Designing a minibinder against an ABM domain-containing protein

The target is an ABM domain-containing protein from Actinomycetota.

Target sequence: MHARVSTYDTDDADRLMEGFESVTEQLEQIEGFSHAYFMVDRESGKAVSITIWESEDALTASSSKADELRKQGTQSTGTSIKSVDHYEIGQIVGTPSASGAQ

Starting binder sequence: VSEETREALARMSVEELESQLVGAKATRQILSTMYAKDDDDDQKPFLAKAINSVSALIMAIRAELRRQEEAANQ

Predicted starting complex, target first:
């Protein structure tokens, strides 16, 4: 699995979360999309978005649309995008379907 | 986790919950990697809170899986 991780500073955490929610449907429709996770800390004004993709090709191909959605979701929220990085996800310990999960 | 999150998990099938668990564990691993590599002291407290929140989500998913297994055995 591969991920795109974006970090943010925001003046309005509630508005930012609404912005993230507003683009969820479009995000889910992109080919190779797996999961997304959005987190905002109201105390510090920091946030992170993590989108997980089925392959490196899907991650790379989604970049243009993901940039578009990120701008749309953060628009008019008092939010600045601090970084956008790509990760390859290594071994995930405790795989749920493994015989030793329980 | 919020009550809204628990209600959303309760509407999921076992297969959906297992997929969410894989995604949540992957997310925690990414956040932990960011925390270990972060040289900006300003971001570490936020990353710690994020890791804790995802850990709580993982626990909630596991609890819901257990609840559905118990209900199926009645």
């Amino acid at each position: 699995m591969h991920a795109r991780v974006s970090t943010y500073d925001t003046d309005d955490a509630d508005r930012l979360m609404e912005g993230f929610e507003s683009v969820t449907e479009q995000l889910e429709q992109i080919e190779g999309f797996s999961h997304a996770y959005f987190m905002v800390d109201r105390e510090s004004g920091k946030a992170v978005s993590i989108t997980i993709w089925e392959s490196e090709d899907a991650l790379t191909a989604s970049s243009s649309k993901a940039d578009e959605l990120r701008k749309q979701g953060t628009q008019s929220t008092g939010t600045s995008i601090k970084s956008v990085d790509h990760y390859e996800i290594g071994q995930i310990v405790g795989t749920p379907s493994a015989s030793g999960a329980q | 986790v919020s009550e809204e999150t628990r209600e959303a998990l309760a509407r999921m099938s076992v297969e959906e919950l297992e997929s969410q668990l894989v995604g949540a564990k992957a997310t925690r691993q990414i956040l932990s990697t960011m925390y270990a590599k972060d040289d900006d002291d300003d971001q570490k407290p936020f990353l710690a809170k994020a890791i804790n929140s995802v850990s709580a989500l993982i626990m909630a998913i596991r609890a819901e899986l257990r609840r559905q297994e118990e209900a199926a055995n009645q």

Every structure and every effect on binding described here is computed, not measured.

1. The starting binder is our first template, the design to beat. Its helix 3 takes Q to R at position 43, K to E at 49 and V to S at 54. Q43 grazes target T7 and K46, K49 forms salt bridges with target D41 and E43, and V54 rests on target M39. Introducing these mutations is predicted to lower binding sharply. The binder can no longer be placed reliably. Charge repulsion at 49 is a plausible cause, though this design cannot separate the three changes.

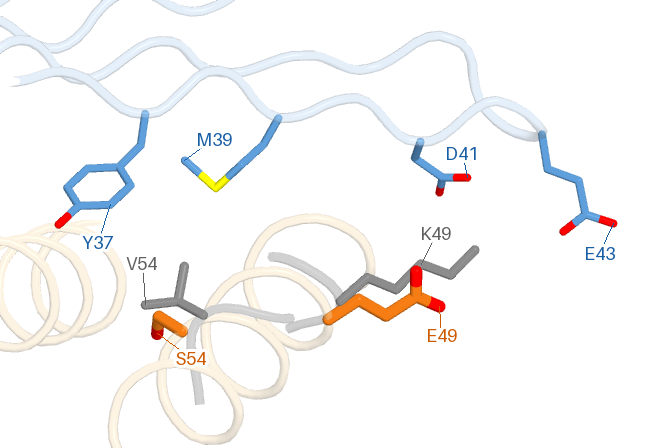
K to E at 49 and V to S at 54, with old side chains gray, new ones orange, and target Y37, M39, D41 and E43 blue. Throughout, dashed lines are the polar contacts of just the one model drawn; the text follows the consensus of the predictions, so the two can differ.

2. The mutation is F to R at position 46, in helix 3, where the ring lies against target D41, K46, A47 and V48. In the predictions, this appears to compromise binding severely. No dependable binding arrangement emerges. Arginine probably fails to replace the ring's nonpolar packing, and it brings a positive charge near target K46.

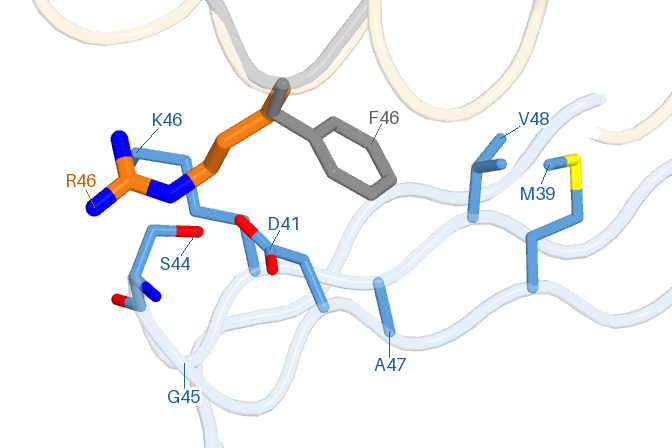
F to R at 46, overlaid on the template's pose, with target D41, K46, A47 and V48.

3. This design combines I to K at position 30, F to Q at 46 and V to S at 54. I30, in helix 2, meets target I50 and I89, while F46 covers the patch around target V48 and V54 touches target M39. Carrying these mutations, the binder is expected to attach far less firmly. Its position becomes uncertain. Each change makes a hydrophobic contact residue polar, which likely suits these greasy strands poorly.

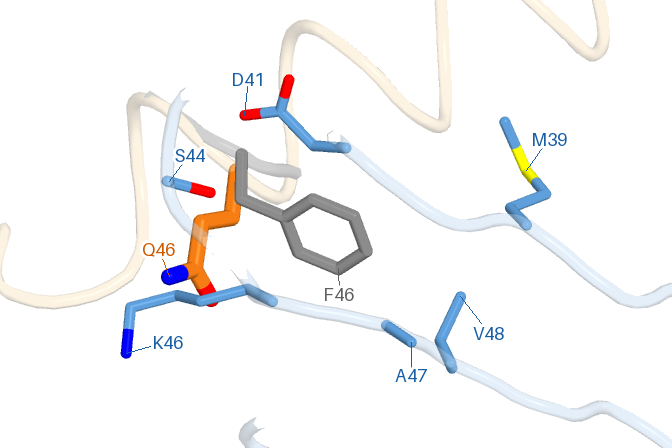
F to Q at 46, overlaid on the template's pose, with target D41, K46, A47 and V48.

4. Here K to E at position 49 comes alone. The lysine lies along target D41 and pairs with the charges of both D41 and E43. Per the model, the mutation probably impairs recognition of the target greatly. No trustworthy complex results. The likely reason is that glutamate replaces attraction to this acidic pair with repulsion, a change sufficient by itself for a loss like that of design 1.

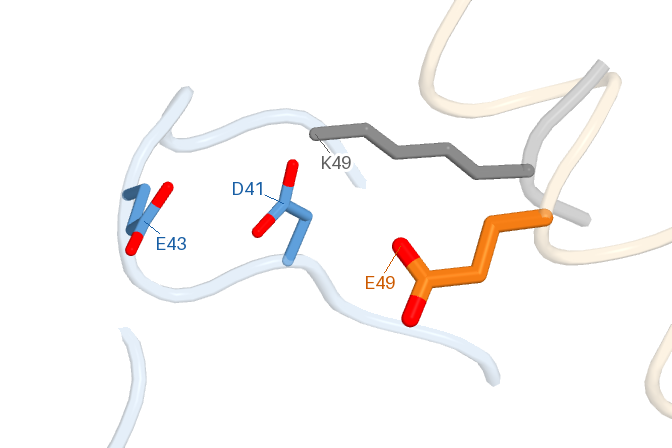
K to E at 49, with target D41 and E43.

5. Helix 2 takes A to R at position 26 and I to E at 30. Both original residues touch target I89, and I30 also reaches target I50. Introducing the pair is predicted to lower binding steeply. The model cannot settle where the binder sits. Burying charged groups against isoleucines is probably costly, but each mutation's share is unknown.

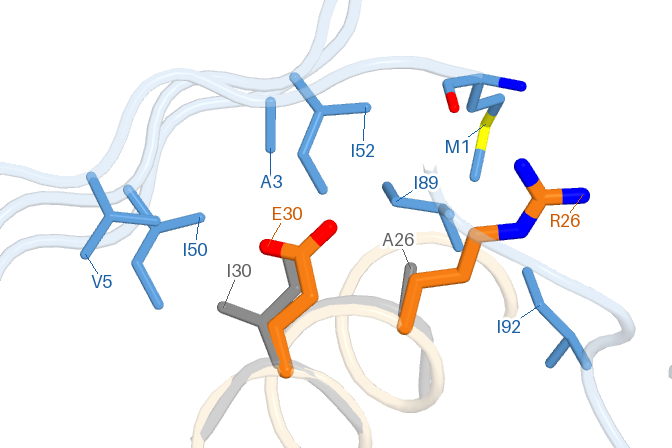
A to R at 26 and I to E at 30, overlaid on the template's pose, with target M1, I50 and I89.

6. The mutations are L to I at position 21 and D to Y at 42. L21, in helix 2, makes no lasting target contact, while D42, in a loop, forms a salt bridge with target K46. As computed, the pair appears to compromise binding badly. The complex is left undefined. Tyrosine cannot keep the salt bridge, although the β-branched isoleucine could also disturb the binder's own helix.

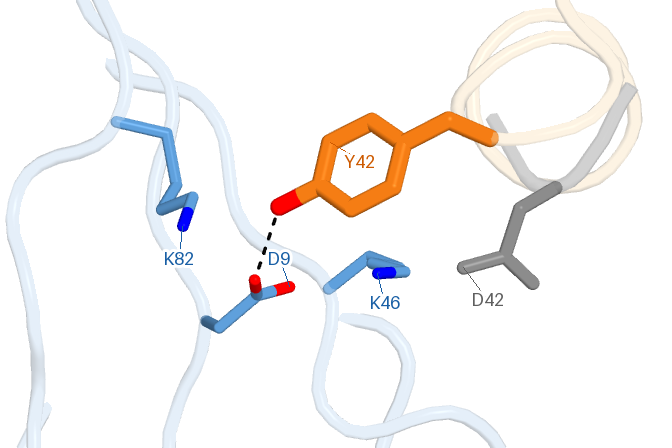
D to Y at 42, with target D9, K46 and K82.

7. Next come V to A at position 22 and F to D at 46. V22 touches target M1, and F46 sits against target D41, K46, A47 and V48. Carrying both mutations, the binder is predicted to attach much less firmly. There is no reliable placement to inspect. Aspartate removes the ring and may repel target D41, while alanine may loosen the contact with target M1.

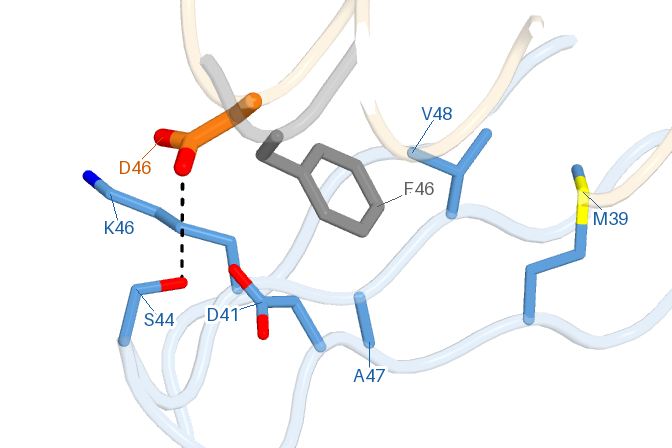
F to D at 46, with target D41, K46, A47 and V48.

8. This design has T to W at position 27 and Q to E at 43. T27, in helix 2, leans on target Y37, and Q43 only brushes target T7 and K46. Per the model, these mutations probably impair recognition severely. How the chains would meet is unclear. Tryptophan may be too large for the space beside target Y37, though the glutamate could contribute.

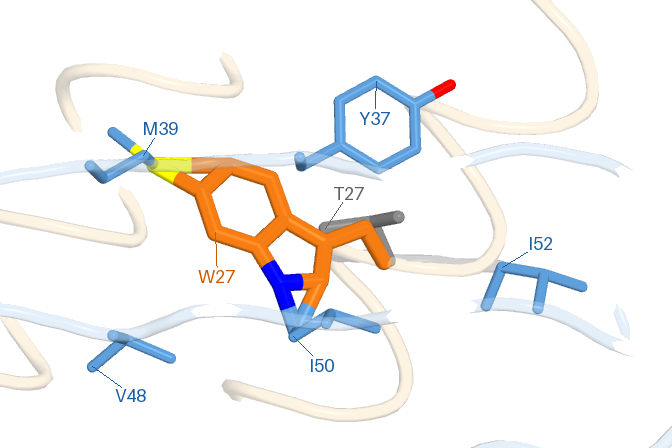
T to W at 27, with target Y37, M39 and I50.

9. The changes are G to A at position 23, K to M at 25 and A to M at 50. The old contacts are all faint: G23 with target H35 and I52, K25 with target I92, and A50 with target M39. Introducing the three is predicted to raise binding, and this design becomes the template. A23 now fits against target H35 and Y37, M25 lies along target I92, G94 and T95, and M50 meets target M39. Binder A26 also gains target M1, while S19 loses its backbone hydrogen bond to target H35. Added nonpolar packing probably explains the gain, with no single mutation isolated.

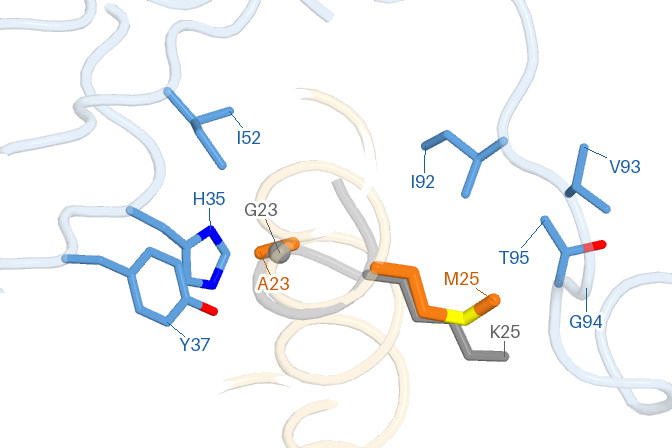
K to M at 25 and G to A at 23, with target H35, Y37, I92, G94 and T95.

10. The new template receives A to V at position 26, T to L at 33 and F to R at 46. A26 nestles among target M1, I89 and I92, T33 skims target Y87, and F46 still covers the patch around target V48. In the predictions, this combination appears to compromise binding heavily. The binder finds no convincing position. Arginine at 46 is damaging alone in design 2, so we learn little about the other two mutations.

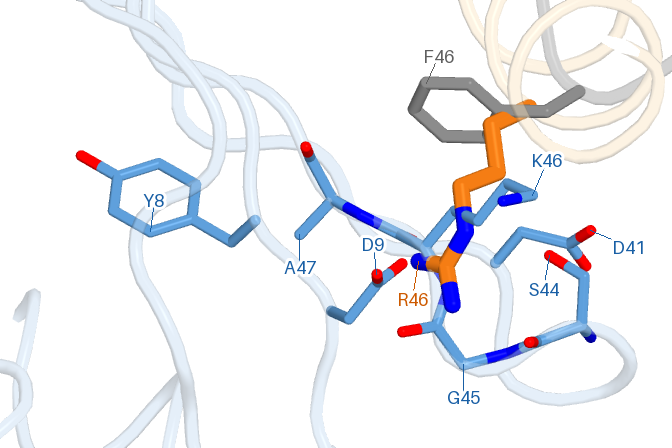
F to R at 46, overlaid on the template's pose, with target D41, S44, K46 and A47.

11. Now A to R at position 26 comes alone, replacing the methyl group that touches target M1, I89 and I92. Carrying it, the binder is expected to attach far less firmly. R26 keeps target M1 and I89 but not I92. Elsewhere, binder V22 loses target M1, Q29 loses its hydrogen bond to the backbone of target Q91, and D42 loses its salt bridge to target K46. The long, charged side chain probably shifts the binder on the target.

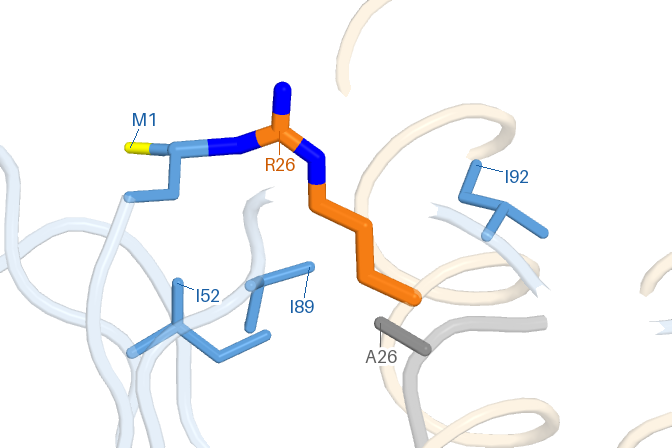
A to R at 26, with target M1, I52, I89 and I92.

12. Helix 2 takes Q to N at position 20 and L to F at 31. Q20 lightly touches target H35 and Y37, and L31 rests against target M39 and I50. Per the model, the pair probably enhances recognition, and both mutations join the template. N20 makes a backbone hydrogen bond to target Y37, and F31 adds target V48 to the leucine's contacts. Binder T27 also gains target I50, and M50 gains target V48. A closer fit to the strands seems likely, but either mutation could be responsible.

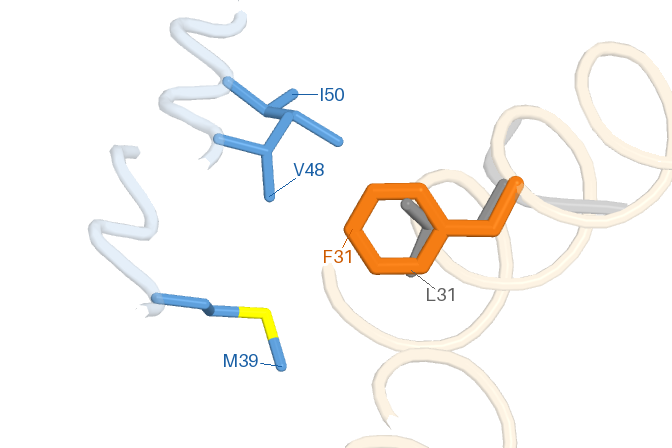
L to F at 31, with target M39, V48 and I50.

13. The mutation is E to A at position 69, late in helix 3, where the glutamate has no persistent contact with the target. Introducing it is predicted to leave binding essentially intact, and the template keeps E69. Alanine makes no lasting contact either, so this position probably lies outside the interface.

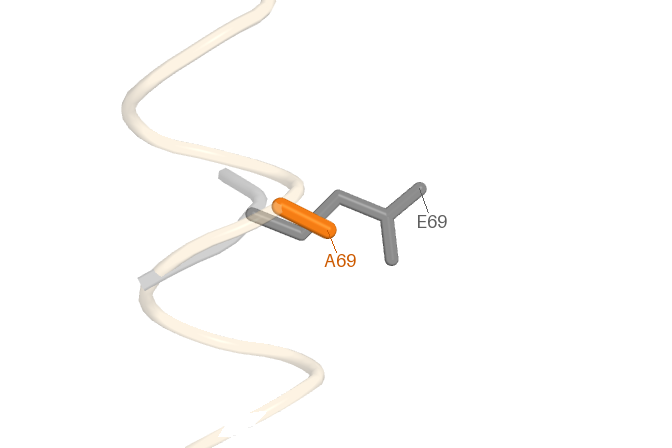
E to A at 69, with no target residue near enough to draw.

14. This design has A to W at position 24, in helix 2, where the alanine makes a backbone hydrogen bond to target Y37. As computed, the mutation appears to compromise binding severely. The binder's placement becomes unreliable. A backbone hydrogen bond requires a close approach, which the bulky indole ring may prevent.

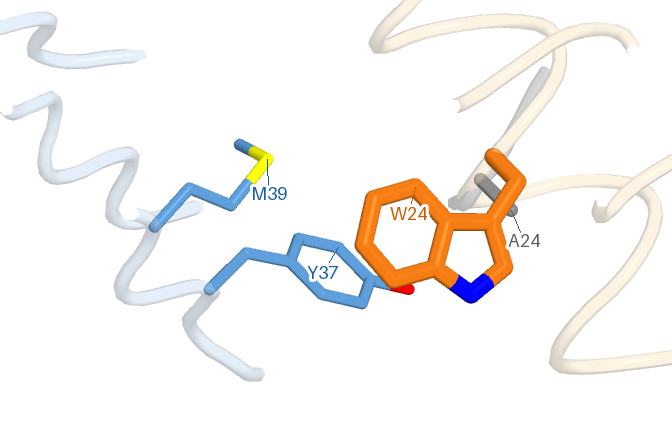
A to W at 24, with target Y37 and M39.

15. Helix 3 takes M to F at position 50, where methionine contacts target M39 and V48. Carrying this mutation, the binder is predicted to attach less firmly, so M50 stays. F50 keeps those partners and adds target V40, D41 and A47, but binder F46 loses target A47 and V48. The two rings, one helical turn apart, seem to compete for the same surface, so one residue's new contacts come at its neighbour's expense.

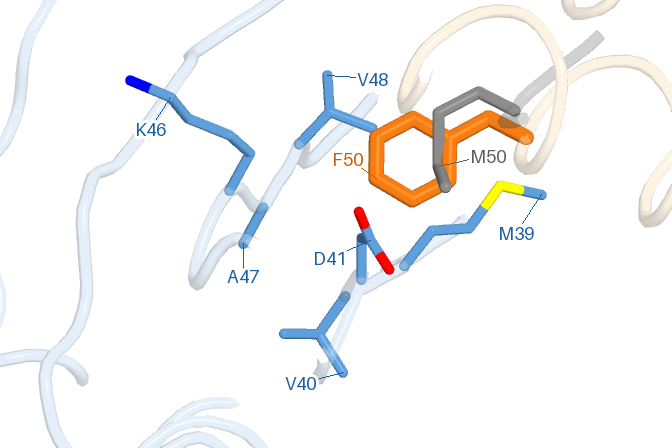
M to F at 50, with target M39, V40, D41, A47 and V48.

16. The mutation is T to A at position 27, where threonine touches target Y37 and I50. Per the model, it probably enhances recognition, and this design becomes the template. A27 keeps only target Y37, so the contacts do not explain the gain. Alanine may help by favoring the helix, or by removing a hydroxyl group from a tight, largely nonpolar site.

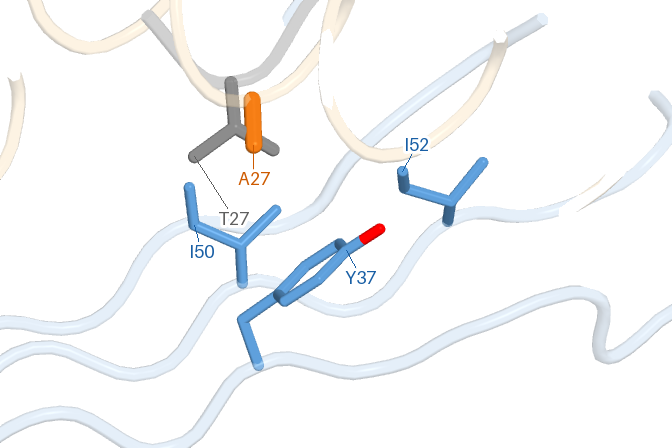
T to A at 27, with target Y37, I50 and I52.

17. Here F to L at position 31 restores the starting residue in place of a ring that touches target M39, V48 and I50. Introducing it is predicted to leave binding about the same, and the template keeps F31. L31 holds target M39 and I50 but not V48. Binder A26 gains target M1 and A27 gains target I50, while I30 loses target I50 and S19 loses its hydrogen bond to target H35. These shifts may offset one another, and the ring seems dispensable, at least with alanine at 27.

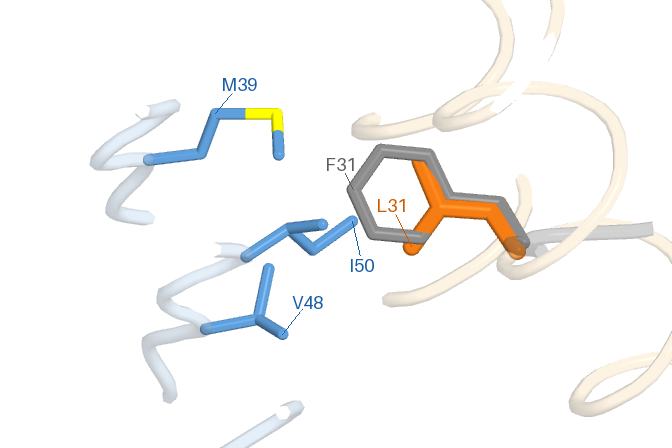
F to L at 31, with target M39, V48 and I50.

Design 16 is the best overall, with predicted binding far better than that of the starting binder. It carries Q to N at position 20, G to A at 23, K to M at 25, T to A at 27, L to F at 31 and A to M at 50.

Final binder sequence: VSEETREALARMSVEELESNLVAAMAARQIFSTMYAKDDDDDQKPFLAKMINSVSALIMAIRAELRRQEEAANQ

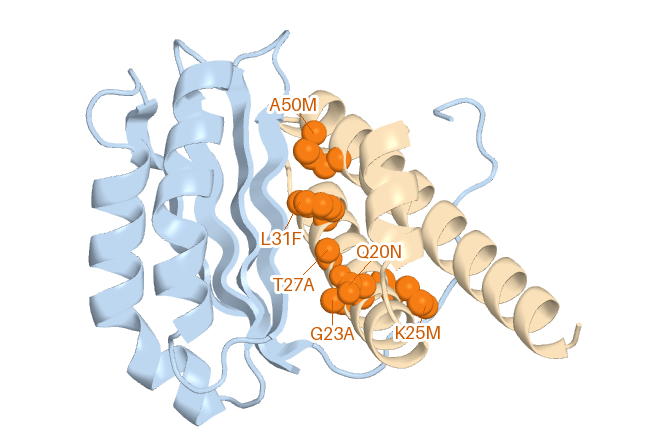
The whole final complex, with the target pale blue, the binder pale orange and side chains that differ from the start as orange spheres.

The predictions favor a binder that lays a hydrophobic face across the target's strands. Helix 2 supplies I30 against target V5, I50 and I89, and phenylalanine or leucine at 31 against target M39 and I50. Helix 3 supplies F46 over target A47 and V48, with flexible methionine preferred to a second ring at 50. Binder V22, M25 and M34 extend this face to target M1, I92 and V5, respectively, although their individual contributions are untested.

Where helix 2 runs close to the target, the predictions favor small side chains, with alanine at 23, 24 and 27 beside target Y37 and at 26 beside target I89. They also favor complementary charges, most clearly binder K49 facing target D41 and E43, and less certainly binder D42 facing target K46. Binder S19 and Q29 add hydrogen bonds to target H35 and the backbone of target Q91.

The clearest changes to avoid in the binder are arginine at 26 or 46, tryptophan at 24, glutamate at 49 and, less severely, phenylalanine at 50. Other polar residues at 46, charges at 30 and tryptophan at 27 also look unfavorable in the predictions, but they appear only alongside other mutations.